Mutating a nanobody against an Aequorivita HMA domain-containing protein

The nanobody covered a mostly helical patch, with adjoining loops, on an HMA domain-containing protein from Aequorivita. All structures and changes in binding described here came from prediction, not measurement.

Target sequence: MFELTTLDLNQTTTLNQQVLVFGSNIDTQLKETVVKVLLQDLPGVTDISVDRDNWERILRLECNPEVPSDLVVAKVRSIGFKCYELVG

Starting nanobody: QVQLVESGGGLVQAGGSLRLSCAVSGRTSSINFGGWFRQAPGKEREFVATITWSGGSTLYADSVKGRFTISRDTAKNMVFLQMNSLKIEDTALYYCAVYRVRPLGFGDVDIDPDYWGQGTQVTVSS

Structure prediction before any mutation:
Amino acid sequence: MFELTTLDLNQTTTLNQQVLVFGSNIDTQLKETVVKVLLQDLPGVTDISVDRDNWERILRLECNPEVPSDLVVAKVRSIGFKCYELVG
Amino acid sequence: QVQLVESGGGLVQAGGSLRLSCAVSGRTSSINFGGWFRQAPGKEREFVATITWSGGSTLYADSVKGRFTISRDTAKNMVFLQMNSLKIEDTALYYCAVYRVRPLGFGDVDIDPDYWGQGTQVTVSS
């Protein structure tokens, strides 16, 4: 097993993180828990937080750059929540 | 309806271990999640751990990560919480819950836990 393959994957997939930010209707602790457990299995997601006090109920993901925002939106919507990307 | 019975609580010294069990009976086909919550005297009930019923994915409160492990047995309709390296601040009444996500349409959902157990006391002494 070549260590080069391991180093290449780590450098390619983990050197940069992006931050994806979404508006939502995640307004309770249990809703936040449900969404976090749903999203934590997406490859490349390293942190998930929700600002439930913000009027847009901001869902924030730290993840590798390969994670598509549309995948996150589709995943959250698949269980009935509102979710839309906030672009700067 | 759904009934939940917790067991496995007790008195244990700090650094010790306990395993909590929750037997779920009744109409279990609607369960999406199992969970454990706890309430210490004078505090609000707080989240401890949750597990997805079909996939087995887990999430933990920061205060218990690395020490507690939630699991479930879908064939026996049971939820478990293995508690290791117990601390005095883990002392609480522990509740099992099962719950589902009910989409109401247009982005609205209902996920209040419909069913809670009676709780099992965990007391950690120094």

Numbering runs sequentially along each chain, with no antibody scheme. Each mutant was built on and compared with the current lead, initially the starting nanobody. Its mutations came together, so their individual effects remain uncertain.

The first mutant had leucine in place of Phe33 (CDR1) and isoleucine in place of Val101 (CDR3), and the predicted effect was negative. Phe33 had rested against target Val34 and Val37, and Val101 against target Ile79. Both mutations kept hydrophobic character, yet the mutant could not be placed reliably, leaving no new contacts to interpret.

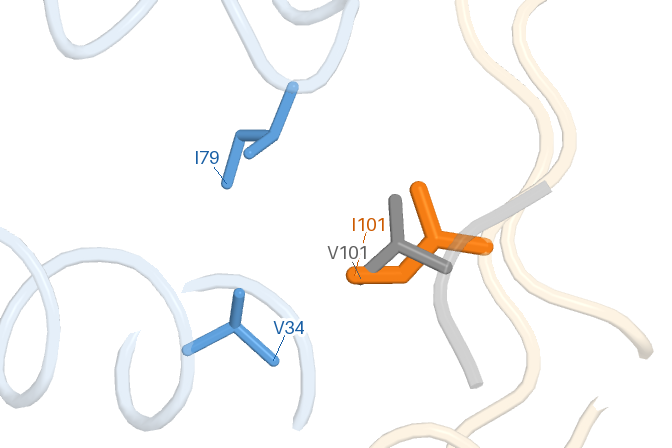
Isoleucine in place of Val101 near target Val34 and Ile79, with the old side chain gray, the new one orange and target residues blue. The close-ups each come from a single predicted structure, whose polar contacts are dashed; some don't hold up in repeat predictions, and the text doesn't count them.

Histidine in place of Leu59 (CDR2), with phenylalanine in place of Val101 and tryptophan in place of Pro113 (both CDR3), was predicted to be harmful. Leu59 had lain across target Thr33, Lys36 and Val37, while Pro113 met target Leu30. No dependable pose emerged; the bulky rings may have fitted poorly.

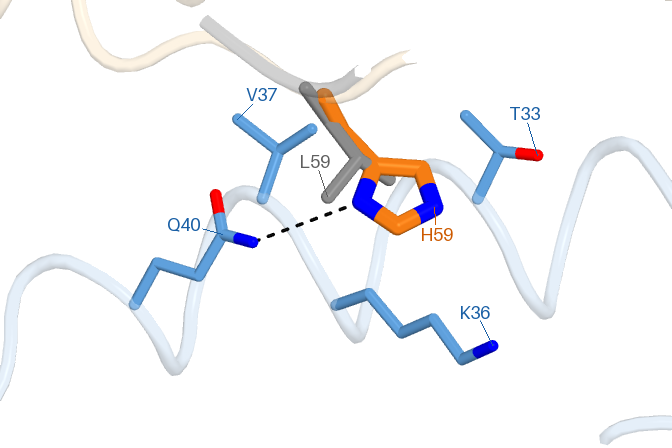
Histidine in place of Leu59, with target Thr33, Lys36, Val37 and Gln40.

Serine in place of Thr50 (CDR2) and leucine in place of Ile111 (CDR3) were predicted to be deleterious. Thr50 had touched target Thr33 and Val37, and Ile111 target Leu30, Lys31 and Val34. Removing one methyl group and moving another may have loosened the fit, though the pose was too uncertain to tell.

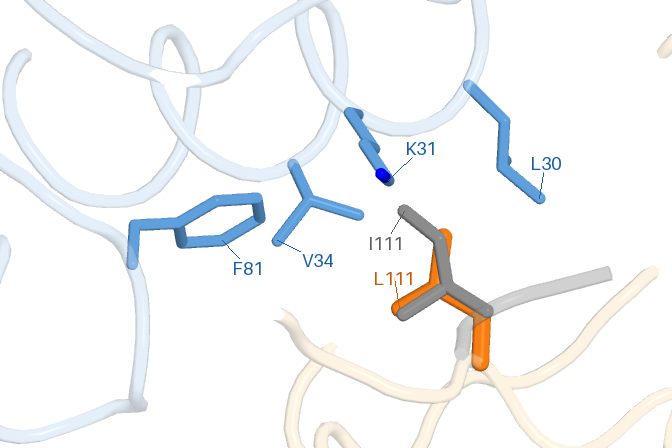
Leucine in place of Ile111, with target Leu30, Lys31, Val34 and Phe81.

With serine in place of Phe33 and isoleucine in place of Val109 (CDR3), the predicted effect was negative. Serine offered little to cover the target valines, and isoleucine added bulk where Val109 had met target Lys31, Gly80 and Phe81. The binding geometry was unresolved.

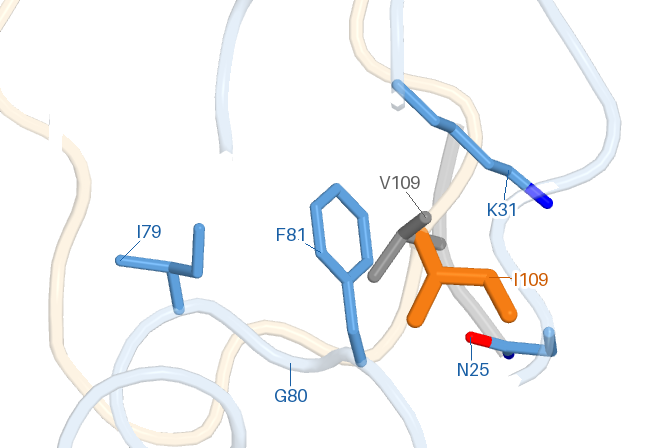
Isoleucine in place of Val109, with target Asn25, Lys31, Ile79, Gly80 and Phe81.

The next mutant carried arginine in place of Phe33, glycine in place of Ser57 (CDR2) and threonine in place of Tyr99 (CDR3), a set predicted to be harmful. It introduced charge by the target valines, removed the serine that hydrogen-bonded to target Asp41, and shortened a side chain touching target Leu30. Its placement was unreliable.

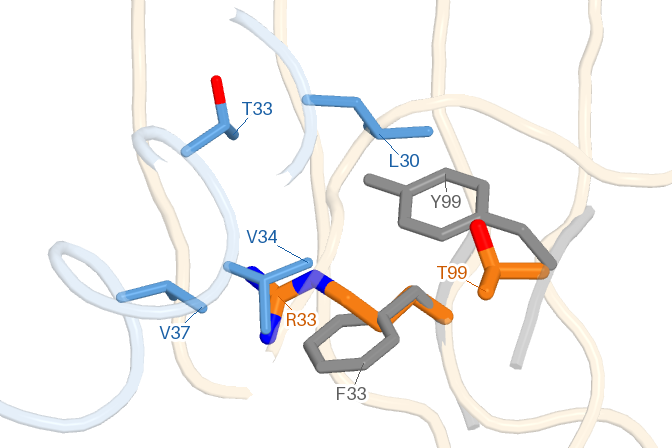
Arginine in place of Phe33 and threonine in place of Tyr99, laid onto the earlier pose by target Leu30, Thr33, Val34 and Val37.

Tyrosine in place of Phe33 plus methionine in place of Gly107 (CDR3) was predicted to be deleterious. The backbone of Gly107 had hydrogen-bonded to target Asn25, and a side chain could have restricted that loop shape. Without a trustworthy pose, this remained a guess.

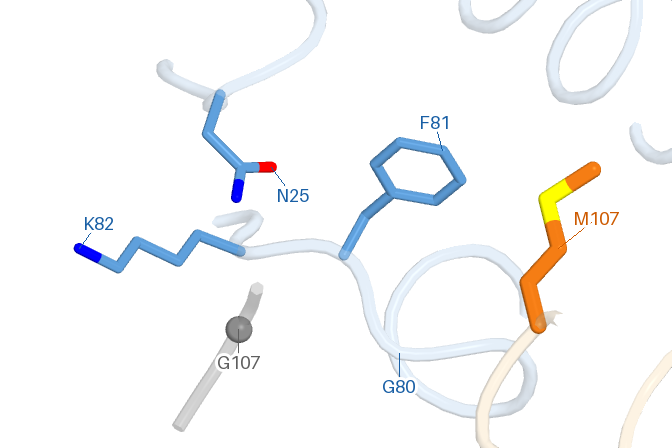
Methionine in place of Gly107, laid onto the earlier pose by target Asn25, Gly80, Phe81 and Lys82.

For histidine in place of Thr50 and serine in place of Gly107, the predicted effect was negative. Histidine may have crowded target Thr33 and Val37, and even serine reduces a glycine's backbone freedom. The model did not settle on an arrangement.

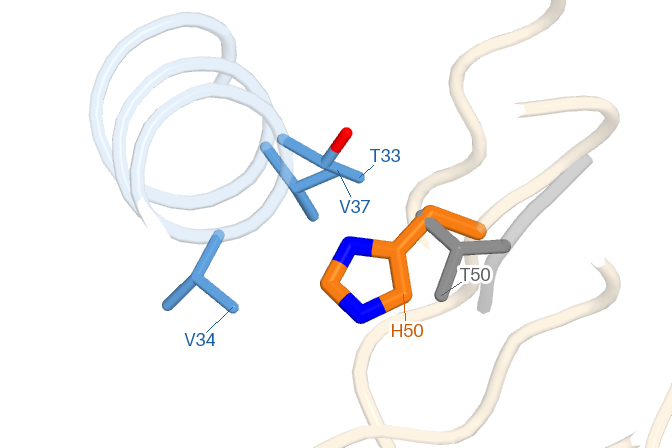
Histidine in place of Thr50, with target Thr33, Val34 and Val37.

Valine in place of Leu59, leucine in place of Phe106 (CDR3) and leucine in place of Ile111 were together predicted to be harmful. Phe106 had only grazed target Lys82, so the shorter reach at binder position 59 or the altered branching at 111 seemed likelier causes. No credible pose was available to check.

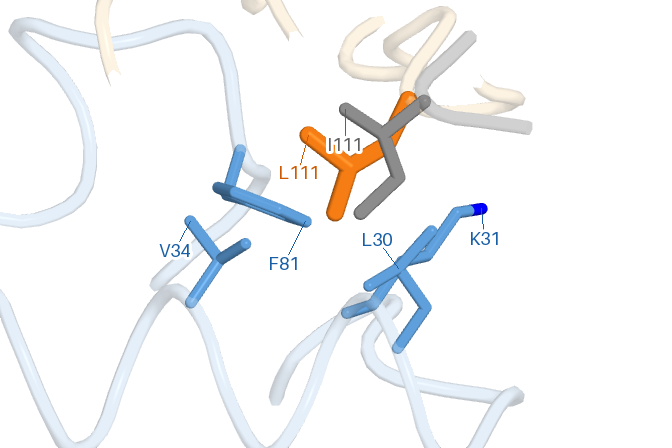
Leucine in place of Ile111, with target Leu30, Lys31, Val34 and Phe81.

Methionine in place of Tyr99 with glutamine in place of Val109 was predicted to be beneficial, and this mutant became the current lead. The nanobody shifted. Where tyrosine had touched target Leu30, flexible Met99 reached target Val34 and Phe81, and Gln109 made a hydrogen bond to the backbone of target Gly80, which a valine side chain cannot do. Binder Phe33 also gained target Ile79, and framework Phe37 gained target Gln29. These gains apparently outweighed losing the bond from Gly107 to target Asn25 and the contacts of Ile111 with target Leu30 and Val34.

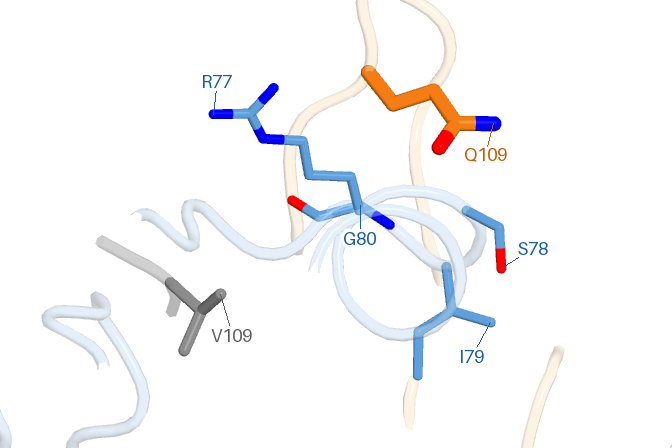
Glutamine in place of Val109, with the old binder laid onto the new pose by target Arg77, Ser78, Ile79 and Gly80.

Isoleucine in place of Thr50 and tyrosine in place of Met99 had a negative predicted effect. The pose moved again: Ile50 kept target Val37 but lost Thr33, and the restored tyrosine found no stable partner. Binder Gln109 and Ile111 lost their packing with target Gly80, despite a new bond from binder Thr52 to target Asp41. Methionine probably suited the hydrophobic patch better than a rigid ring.

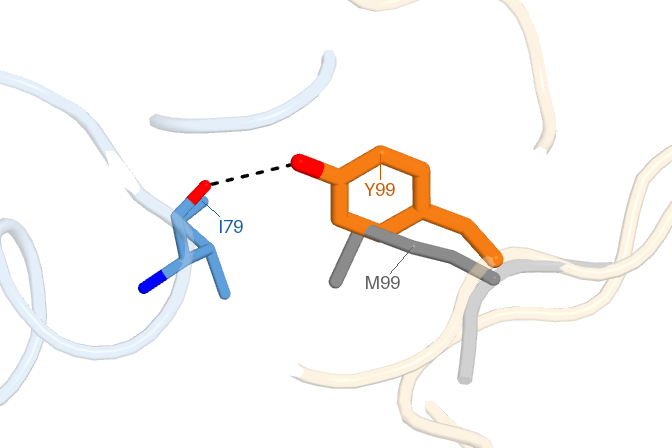
Tyrosine in place of Met99, with the old binder laid onto the new pose by target Ile79.

Alanine in place of Thr58 (CDR2), paired with valine in place of Ile111, was predicted to be deleterious. The backbone hydrogen bond from position 58 to target Gln40 faded to a glancing contact, perhaps because threonine had helped hold the strand's shape. Val111 kept target Phe81 but lost Gly80, while Leu59 slipped off target Lys36.

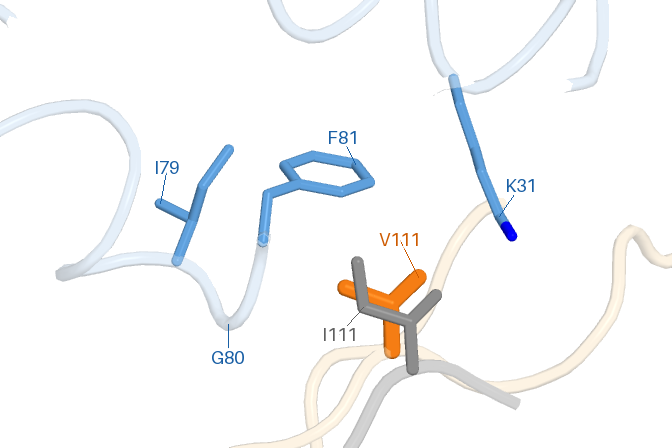
Valine in place of Ile111, with target Lys31, Ile79, Gly80 and Phe81.

Leucine in place of Thr52 (CDR2) and glycine in place of Ala97 (CDR3) were predicted to be highly beneficial, and both were carried forward. Threonine had touched target Val37, whereas the longer, nonpolar leucine also reached Leu38. Gly97 left only a faint contact with target Leu30, possibly making room for the partners to settle. Binder Asp114 gained a salt bridge to target Lys31, Asn32 met target Val34, and Val101 met target Gly80, although Phe33 lost its packing.

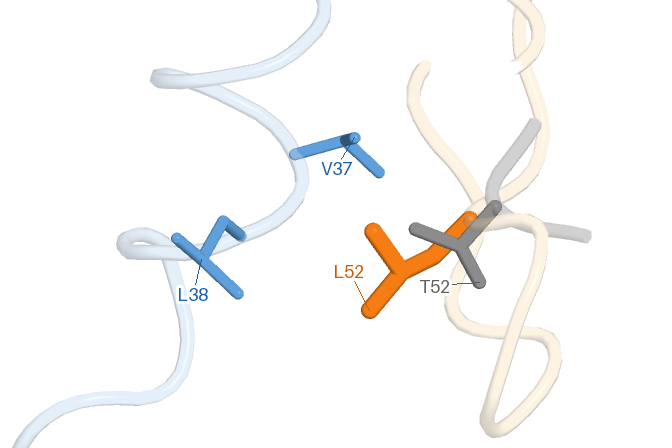
Leucine in place of Thr52, with target Val37 and Leu38.

With valine in place of Phe33, alanine in place of Gly35 (CDR1) and valine in place of Ile111, the predicted effect was positive, making this the current lead. Binder Val33 nestled against target Val34, which the large ring had by then only brushed. Ala35, like glycine, hardly reached target Leu30, and Val111 kept target Lys31, Gly80 and Phe81. New hydrogen bonds joined binder Asn32 to the backbone of target Ile79 and binder Thr50 to target Thr33, while Leu52 lost target Leu38 and Ser57 its bond to target Asp41. Valine at 111 had also appeared in a losing mutant, so its value may have depended on its neighbors.

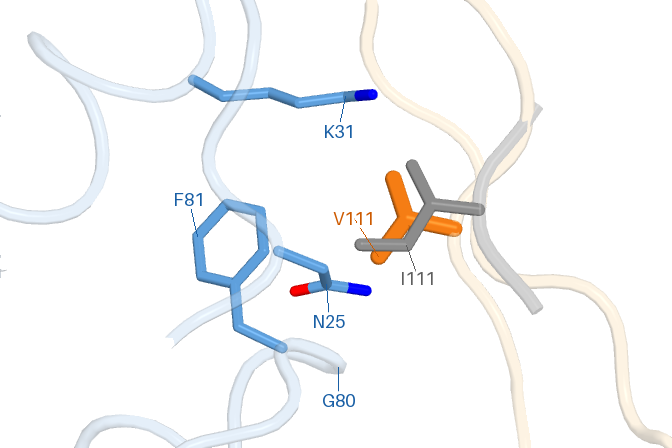
Valine in place of Ile111, with target Asn25, Lys31, Gly80 and Phe81.

Tryptophan in place of Ser57, phenylalanine in place of Leu59 and leucine in place of Val98 (CDR3) were predicted to be very harmful. Ser57 and Val98 had only skimmed target Val37 and Leu30, respectively. All the replacements were larger, so crowding was plausible, but no reliable complex emerged.

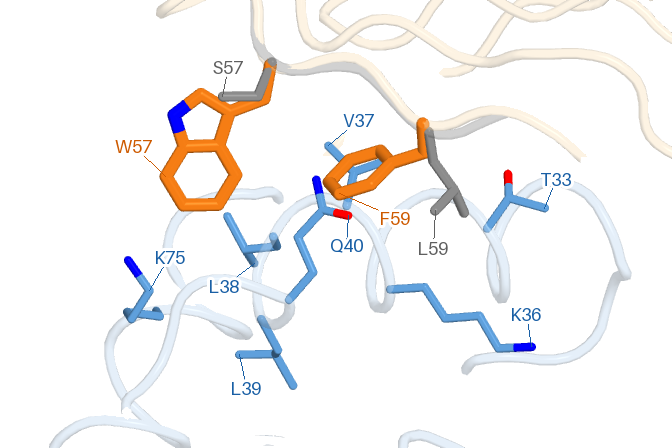
Phenylalanine in place of Leu59 and tryptophan in place of Ser57, laid onto the earlier pose by target Thr33, Lys36, Val37 and Gln40.

The predicted effect was strongly negative for glutamine in place of Leu59, leucine in place of Asp110 (CDR3) and tyrosine in place of Val111. Asp110 had been marginal, near target Asn25 and Gly80. A polar amide over target Val37 or a large ring against target Gly80 and Phe81 could have been responsible, though the pose was uncertain.

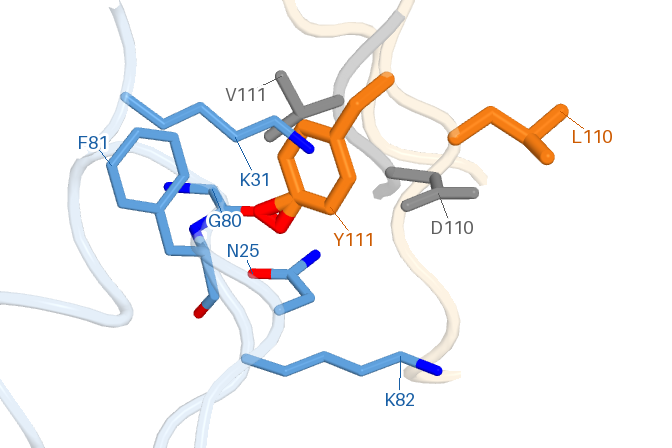
Tyrosine in place of Val111 and leucine in place of Asp110, with target Asn25, Lys31, Gly80, Phe81 and Lys82.

Phenylalanine in place of Leu59 with asparagine in place of Val111 was predicted to be severely deleterious. Phe59 kept target Lys36 and Val37, but both it and binder Thr50 lost their packing with target Thr33. Polar Asn111 retained only target Phe81. Both sites appeared to prefer aliphatic side chains.

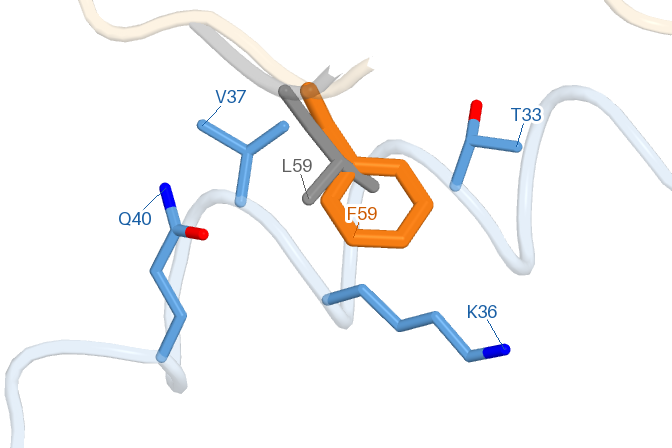
Phenylalanine in place of Leu59, with target Thr33, Lys36, Val37 and Gln40.

Phenylalanine in place of Asn32 (CDR1) and arginine in place of Leu59 were predicted to be harmful. Phe32 still touched target Ile79 but could not hydrogen-bond to its backbone. Arg59 bonded to target Gln40, yet lost Thr33 and brought positive charge close to Lys36. A new bond from binder Gln109 to the backbone of target Ser78 apparently did not compensate.

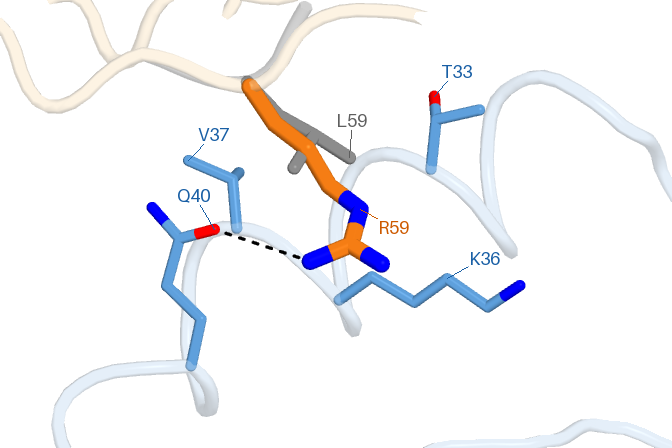
Arginine in place of Leu59, with target Thr33, Lys36, Val37 and Gln40.

Asparagine in place of Ser57 and tyrosine in place of Asp114 (CDR3) had a large negative predicted effect. Asn57 gained a hydrogen bond to target Asp41, but Tyr114 kept only target Leu30, losing aspartate's bond to Thr28. Binder Thr50 also lost its packing with target Thr33 and Val37, and Met99 traded target Val34 for Leu30, suggesting that the center of the interface had loosened.

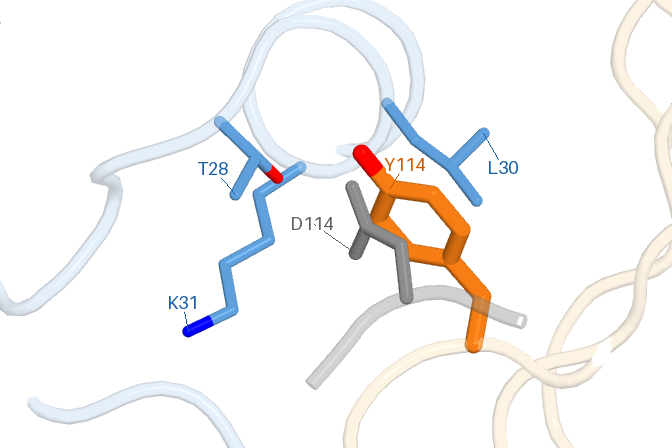
Tyrosine in place of Asp114, with target Thr28, Leu30 and Lys31.

The best design overall carried Val33, Ala35, Leu52, Gly97, Met99, Gln109 and Val111. Together these mutations were predicted to be highly beneficial relative to the start, with a confidently modelled interface.

Final nanobody: QVQLVESGGGLVQAGGSLRLSCAVSGRTSSINVGAWFRQAPGKEREFVATILWSGGSTLYADSVKGRFTISRDTAKNMVFLQMNSLKIEDTALYYCGVMRVRPLGFGDQDVDPDYWGQGTQVTVSS

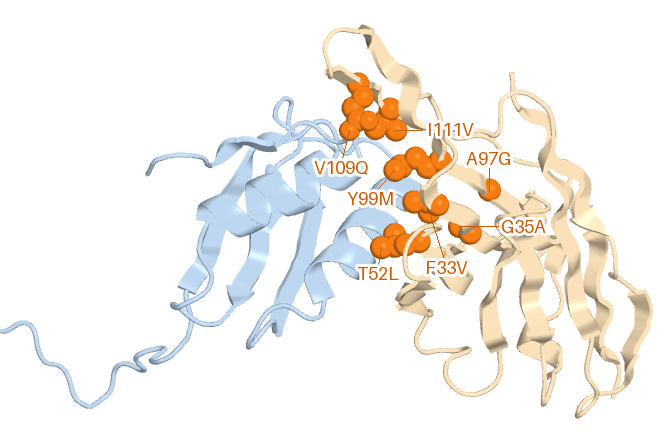
The final complex, with the target pale blue, the binder pale orange and side chains that differ from the start as orange spheres.

For this target, the predictions favored moderate-sized aliphatic side chains over the hydrophobic center: binder Val33 and Met99 on target Val34, Leu52 and Leu59 on target Val37, and Met99 and Val111 on target Phe81. Binder Val101 and Gln109 covered target Gly80, while framework Phe37, Phe47 and Trp116 covered the stretch around target Leu30 and Thr33. They also favored compact hydrogen-bonding residues, with binder Asn32 meeting the backbone of target Ile79, Thr50 meeting target Thr33, the Thr58 backbone meeting target Gln40, and Asp114 meeting target Thr28.

Within the limits of combined mutations, the predictions argued against replacing Leu59 or Thr50, placing positive charge beside target Lys36, putting an aromatic or polar residue at binder position 111, and trading binder Asn32 or Asp114 for a large ring.